The target was a CheW-like domain-containing protein from Desulfobacterales.

Target sequence: MKLFVFKSKDEFIGIESDYVHRIIDDSKVTQVPLTPEPYTGLLYHRGELFDVINMQLLLGYQADGSAEPNRIIILKWLDKKLAVIPDEITGMIWIDDEAESKNEYYHENHKIRLIRPDYIWKKLSELSYGPHKI

Starting nanobody, numbered sequentially along the chain: QVQLVESGGGLVQAGGSLRLSCTASGRTFSLKYMAWFRQAPGKEREFLATVRVRDGDTYYMDSVKGRFTISRDKGKNTVYLQMDSLKPEDTAVYYCTAGSTVLISDWYWGQGTQVTVSS

Predicted structure:
Amino acid sequence: MKLFVFKSKDEFIGIESDYVHRIIDDSKVTQVPLTPEPYTGLLYHRGELFDVINMQLLLGYQADGSAEPNRIIILKWLDKKLAVIPDEITGMIWIDDEAESKNEYYHENHKIRLIRPDYIWKKLSELSYGPHKI
Amino acid sequence: QVQLVESGGGLVQAGGSLRLSCTASGRTFSLKYMAWFRQAPGKEREFLATVRVRDGDTYYMDSVKGRFTISRDKGKNTVYLQMDSLKPEDTAVYYCTAGSTVLISDWYWGQGTQVTVSS
Repeated sequence: MKLFVFKSKDEFIGIESDYVHRIIDDSKVTQVPLTPEPYTGLLYHRGELFDVINMQLLLGYQADGSAEPNRIIILKWLDKKLAVIPDEITGMIWIDDEAESKNEYYHENHKIRLIRPDYIWKKLSELSYGPHKI
Repeated sequence: QVQLVESGGGLVQAGGSLRLSCTASGRTFSLKYMAWFRQAPGKEREFLATVRVRDGDTYYMDSVKGRFTISRDKGKNTVYLQMDSLKPEDTAVYYCTAGSTVLISDWYWGQGTQVTVSS
């Protein structure tokens, strides 16, 4: 299994390479007010509009400003226009072993959590717009 | 499975007003958000305003705040954009959009209506 691996806070996250379309640098993300975390904003890329998500925040970590600000991973899944911001990109790896537990793999003494686009989509579909709390 | 139809576009002089409307049809029971975008010639689509269906809460981009008003007819799945104090810079195709989640890229889109503001 070929995984694209990146870091979010203290975790290594793997996404199957078939779900990764492109990695881009130095792109402008247009903020959309009233959107909840982990939603970051909109990316216009090659005539298409993508929703940009901070992976660290999606996983429930607190914002600390350490995310790599100009690196964006554009996903390829169904007709959904999703992109994610990692903390740090690691690269592509091959996993030959069976999972140690549900969606967890080991590679060179590092635990890698497999995340699929449907998990990301589910988490985001549960969100709603809101003003800041009163 | 949702269709959006915009109307009310046209030619107007600077300082004038227009009211756009957009009617949603089909499987509209799941819609949670309705919004307006615009696209000027040679530019990317620009988000303008949104309304949340549940409670009617609204948000506007600074470029149109105070001049444009988004509102909704609860009974007819219709959203409006009242545009006042129009400027030549407001000339664009205006798109109605609607969705079930915060993920704007997965929303439904109308075909757009042209607004032209002459000086």

No binder here was made or tested; all structures and outcomes were predicted.

Following Val102→Ile, in CDR3, the binder was predicted to bind more tightly than the starting design. Valine had rested against the target's Pro36, Leu127, Ser128 and Tyr129. Isoleucine kept these partners and also reached target Tyr39, so its extra carbon probably filled this largely hydrophobic site more completely. This design became the baseline.

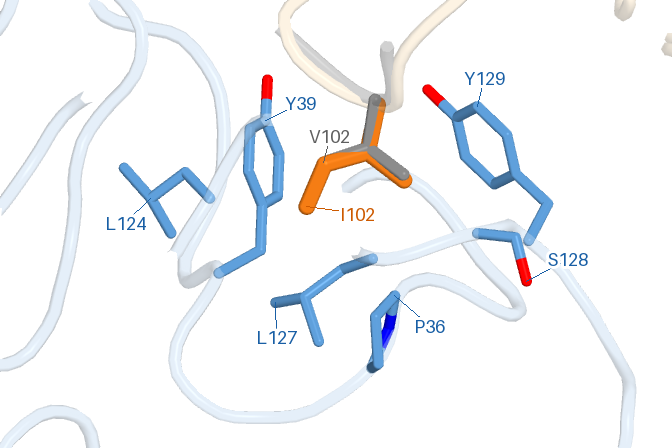
Val102→Ile with target Pro36, Tyr39, Leu127 and Tyr129, showing the old side chain in gray, the new in orange and target residues in blue. The close-ups each come from a single predicted structure, whose polar contacts are dashed; the text goes by what most predictions agree on, which may be fewer bonds.

With Ile104→Arg in CDR3, computed affinity fell far below the baseline. Isoleucine had lain against the target's Val32 and Leu42 while its backbone hydrogen-bonded to target Asp51. The arginine design could not be placed reliably, but a long, charged side chain was plausibly a poor match for those nonpolar neighbors.

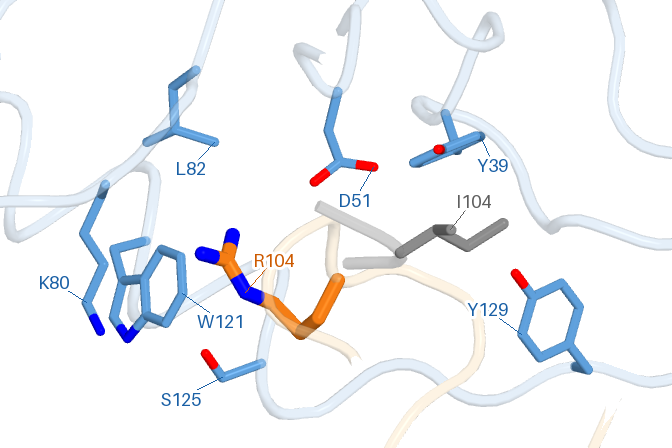
Ile104→Arg laid onto the baseline pose, with target Tyr39, Asp51, Leu82 and Trp121.

Ser105→Pro, also in CDR3, was predicted to strongly disfavor complex formation. Serine had hydrogen-bonded to target Asp51 through both backbone and side chain, and also to the backbone of target Lys81. No dependable structure emerged for the mutant. Proline has neither a backbone NH nor a hydroxyl, so it presumably could not maintain this network.

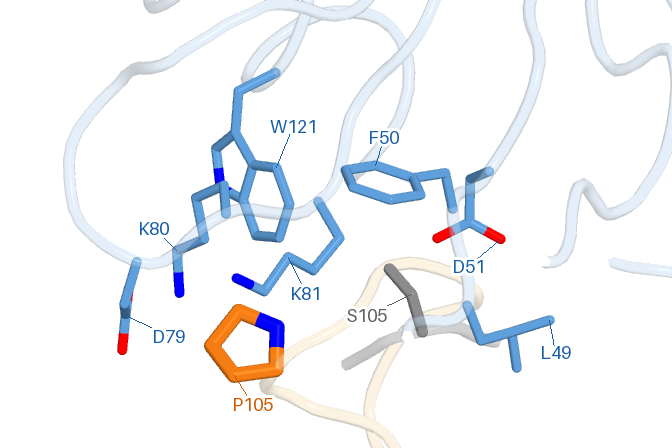
Ser105→Pro laid onto the baseline pose, with target Phe50, Asp51 and Lys81.

Asp106→Phe, in CDR3, left the binder's modelled hold on the target much looser than the baseline's. The mutation removed a salt bridge to target Lys80, and the resulting binding mode was uncertain. A bulky aromatic ring may have been hard to accommodate beside this charged target loop.

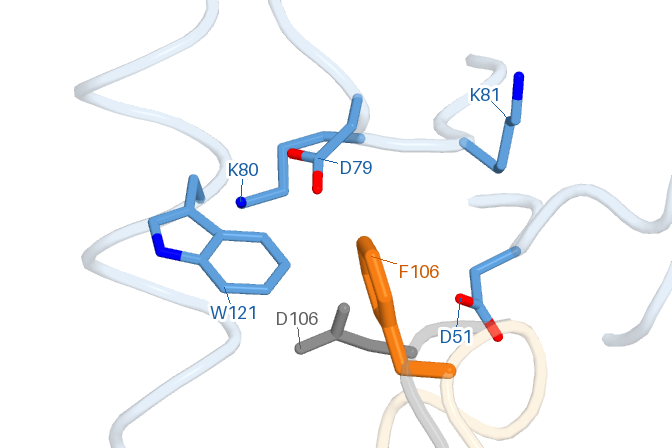
Asp106→Phe with target Asp79, Lys80, Lys81 and Trp121.

When the binder took on Ile102→Thr, the predicted result was a large loss of binding. Isoleucine had nestled among the target's Pro36, Tyr39, Leu127, Ser128 and Tyr129, whereas the threonine design had no trustworthy placement. Threonine is about the size of the original valine, which suggested that its polar hydroxyl, more than its size, was the problem.

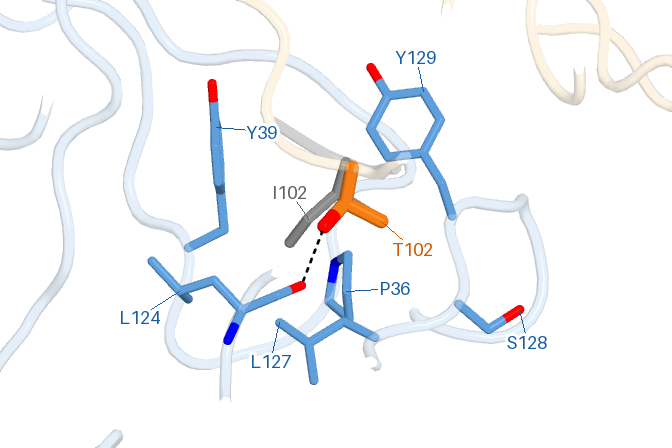
Ile102→Thr with target Pro36, Tyr39, Leu127 and Tyr129.

Following Arg52→Met, in CDR2, the binder was expected to bind less tightly than the baseline. Arginine had hydrogen-bonded to the backbone of target Tyr129; methionine only leaned against that residue. Binder Tyr59 also lost contact with target Pro33. The new nonpolar contact apparently did not make up for these losses.

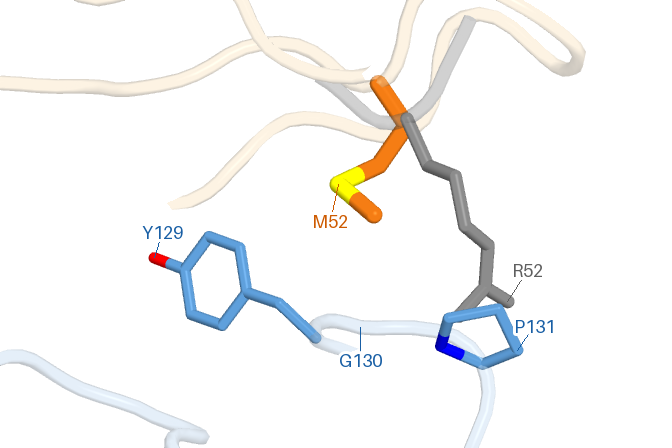
Arg52→Met with target Tyr129, Gly130 and Pro131.

With Ser105→Phe on the binder, predicted affinity dropped steeply relative to the baseline. The hydroxyl that had bonded to the target's Asp51 and Lys81 was gone, and the complex could not be modelled with confidence. A large ring probably did not fit where the binder's backbone ran so close to the target.

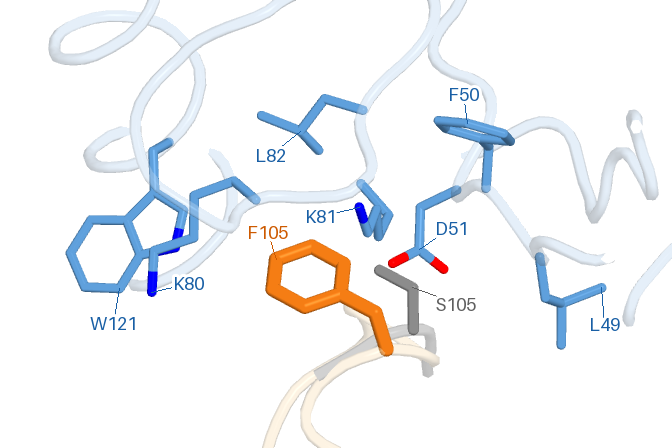
Ser105→Phe with target Leu49, Phe50, Asp51 and Lys81.

Ser105→Asp was computed to weigh heavily against complex formation. It replaced serine's hydrogen-bond donor with a carboxylate next to target Asp51. Repulsion between the two acids was a likely cause, though there was no reliable structure in which to check it.

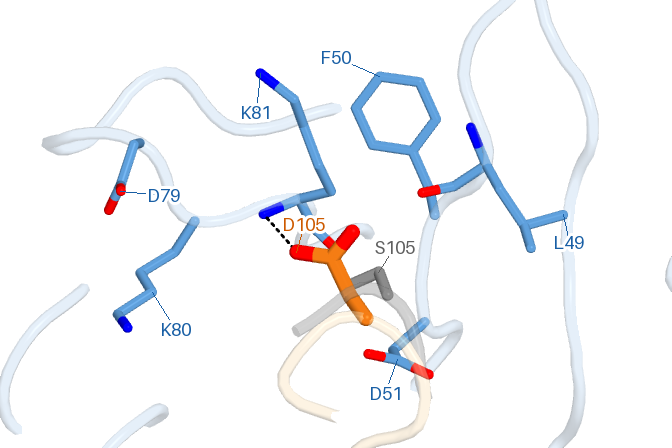
Ser105→Asp with target Asp51, Asp79, Lys80 and Lys81.

Asp106→Asn left the predicted hold on the target much tighter than the baseline's. Aspartate's salt bridge to target Lys80 disappeared, and asparagine only grazed the target's Asp51, Asp79, Lys80 and Lys81. The binder shifted: its Tyr33, Tyr59 and Ile102 gained contacts with target Gly130, Pro131 and Thr35, respectively, while its Tyr59, Ile102 and Ser105 drew away from target Pro33, Tyr129 and Lys81. Shedding a negative charge near the target's aspartates, without adding phenylalanine's bulk, may have been worth more than the salt bridge. The mutation joined Val102→Ile in the baseline.

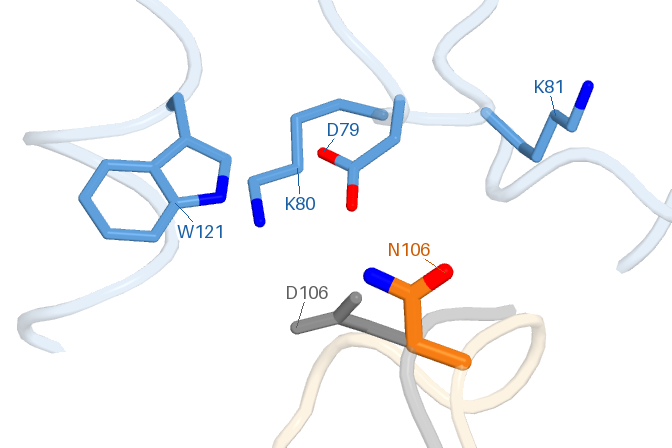
Asp106→Asn with target Asp79, Lys80, Lys81 and Trp121.

When this new baseline took on Ser105→Asp, the modelled result was again a large loss of binding. Serine now sat against the target's Leu49 and Phe50, still hydrogen-bonded to Asp51, while the aspartate design found no convincing arrangement. Neutralizing binder position 106 apparently did not make an acid acceptable beside target Asp51.

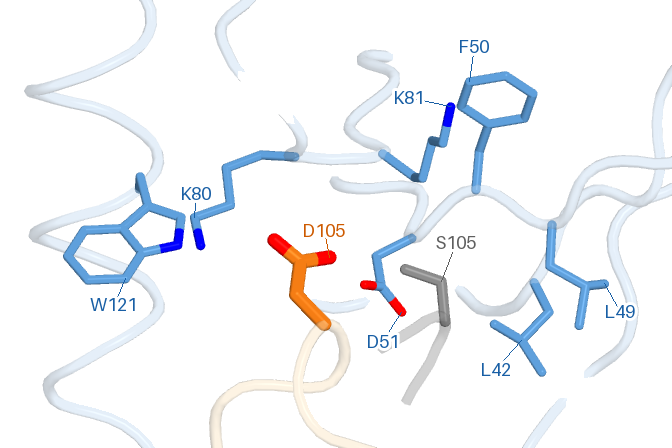
Ser105→Asp laid onto the baseline pose, with target Leu49, Phe50 and Asp51.

Following Tyr33→Ser, in CDR1, the binder was predicted to bind about as tightly as the baseline. Tyrosine had spanned the target's Tyr129, Gly130 and Pro131; serine touched only Tyr129. Elsewhere, binder Thr50 met target Tyr129, binder Tyr59 moved from target Pro131 to Pro33, and binder Ile102 gave up target Thr35 but gained a backbone hydrogen bond with Leu127. These adjustments may have offset the missing ring. The mutation was not kept.

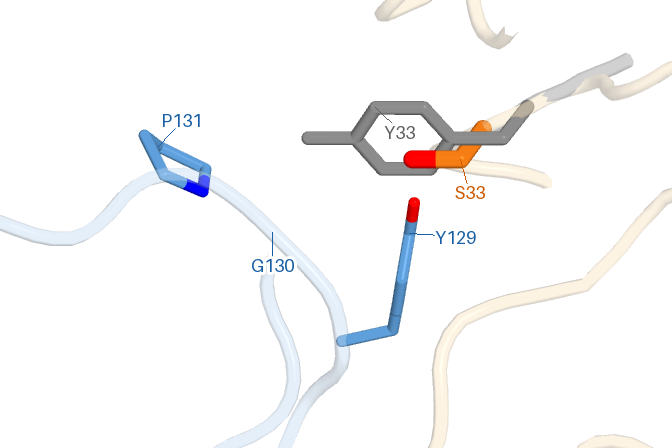
Tyr33→Ser with target Tyr129, Gly130 and Pro131.

With Thr50→Met in CDR2, computed affinity decreased sharply from the baseline. Threonine had only brushed the target's Leu34 and Tyr129, while methionine pressed against Tyr129. The binder's Tyr33 and Arg52 gained hydrogen bonds to that residue's backbone, but its Tyr33, Tyr59 and Ile102 lost contact with target Gly130, Pro131 and Thr35, respectively. The longer side chain may have disturbed the fit, although this mixed exchange did not clearly explain so large a drop.

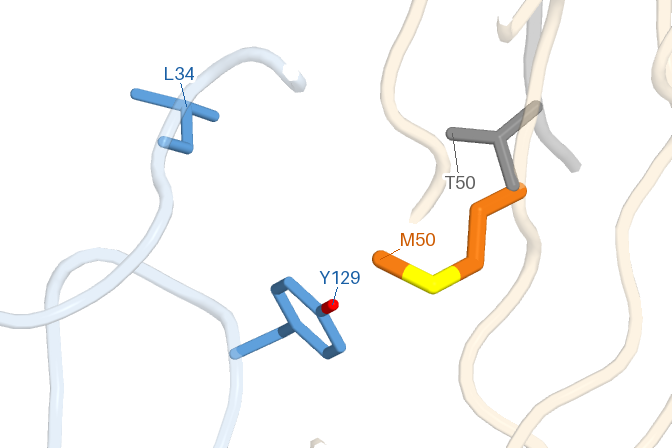
Thr50→Met with target Leu34 and Tyr129.

Tyr33→Lys was predicted to make complex formation much less favorable. Lysine kept tyrosine's contact with target Tyr129 but traded Gly130 and Pro131 for His132, and binder Tyr59 moved from target Pro131 to Pro33. Since serine had been tolerated here, losing the ring was not a sufficient explanation. Lysine's positive charge or long, flexible chain was the likelier cause.

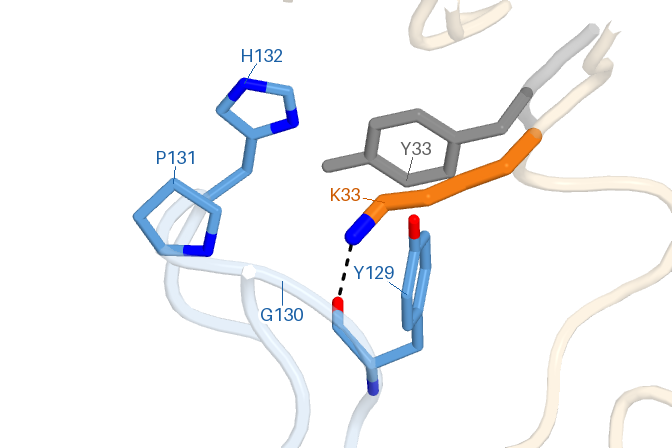
Tyr33→Lys with target Tyr129, Gly130, Pro131 and His132.

Ser105→Thr left the modelled hold on the target tighter than the baseline's. Threonine preserved serine's hydrogen bonds to target Asp51 and its contacts with Leu49 and Phe50, and added close packing against Asp51. Binder Glu44 and Thr50 picked up target Thr30 and Tyr129, and binder Ile102 formed a backbone hydrogen bond with target Leu127, while the binder's Tyr59, Ile102 and Ile104 let go of target Pro131, Thr35 and Val32. The added methyl probably improved the fit without sacrificing the hydroxyl. This design became the baseline.

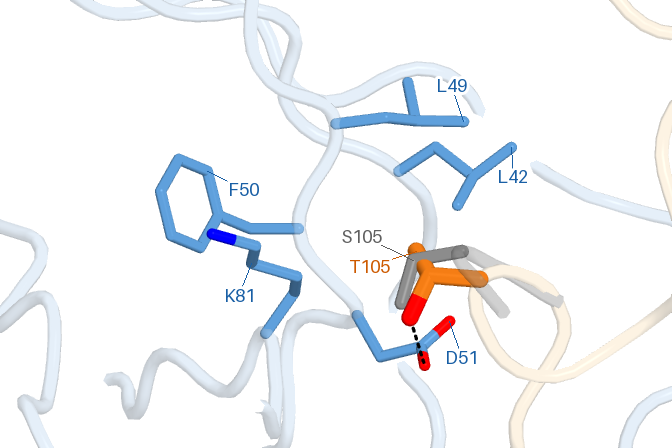
Ser105→Thr with target Leu49, Phe50, Asp51 and Lys81.

When the binder took on Ile102→Glu, the expected result was a severe loss of binding. Isoleucine had fitted among the target's Pro36, Tyr39, Leu124 and Leu127, with a backbone hydrogen bond to Leu127. Glutamate touched only target Ser128. Binder Ile104 regained target Val32, and binder Glu44 lost target Lys28. As with threonine, the hydrophobic site seemed to reject a polar group.

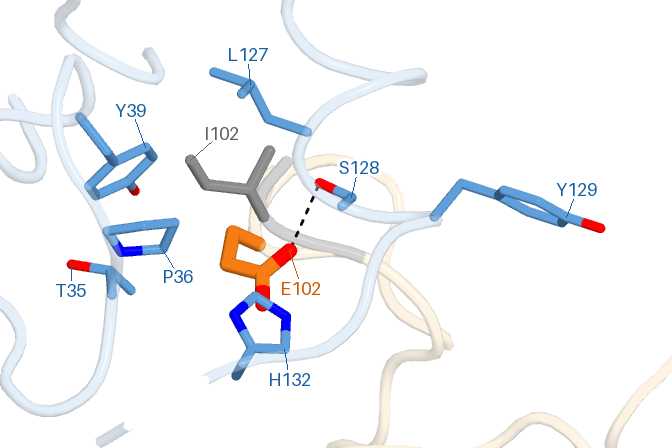
Ile102→Glu with target Pro36, Tyr39, Leu127 and Ser128.

The best design overall was Val102→Ile/Ser105→Thr/Asp106→Asn. It was predicted to bind far better than the starting nanobody, with a confidently modelled interface.

Final sequence: QVQLVESGGGLVQAGGSLRLSCTASGRTFSLKYMAWFRQAPGKEREFLATVRVRDGDTYYMDSVKGRFTISRDKGKNTVYLQMDSLKPEDTAVYYCTAGSTILITNWYWGQGTQVTVSS

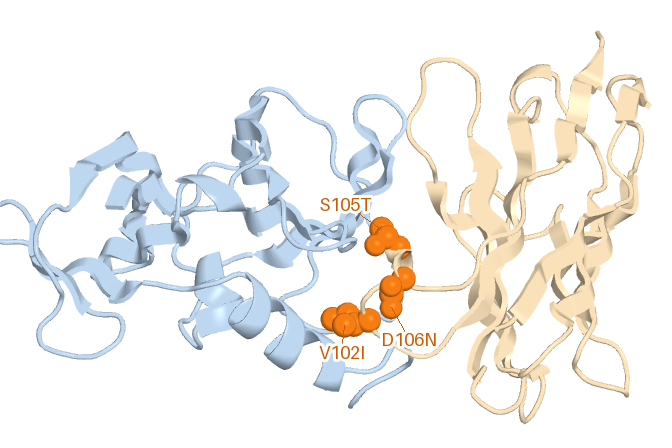
The whole final complex, with the target in pale blue, the binder in pale orange and the Val102→Ile/Ser105→Thr/Asp106→Asn side chains as orange spheres.

The predictions favored a binder whose CDR3 combined hydrophobic packing with hydrogen bonds to the target strand carrying Asp51. Binder position 102 preferred an aliphatic side chain, isoleucine over valine, against the target's Pro36, Tyr39, Leu124 and Leu127. Binder Leu103, which was never varied, lay against target Trp121 and Leu124, and binder Ile104 against target Tyr39, Leu42 and Tyr129. Position 105 called for a small hydroxyl-bearing residue, best met by threonine, and position 106 did best with neutral, polar asparagine, even at the cost of a salt bridge.

Around this core, the binder's Phe37, Phe47, Tyr59 and Met61 covered the target's Val32 to Leu34 stretch. Near target Tyr129, the predictions favored keeping the binder's compact Thr50 and its Arg52, and accepted tyrosine or serine at position 33. They argued against polar or charged residues at binder position 102, arginine at 104, proline, an aromatic ring or an acid at 105, phenylalanine at 106, lysine at 33, and methionine at 50 or 52.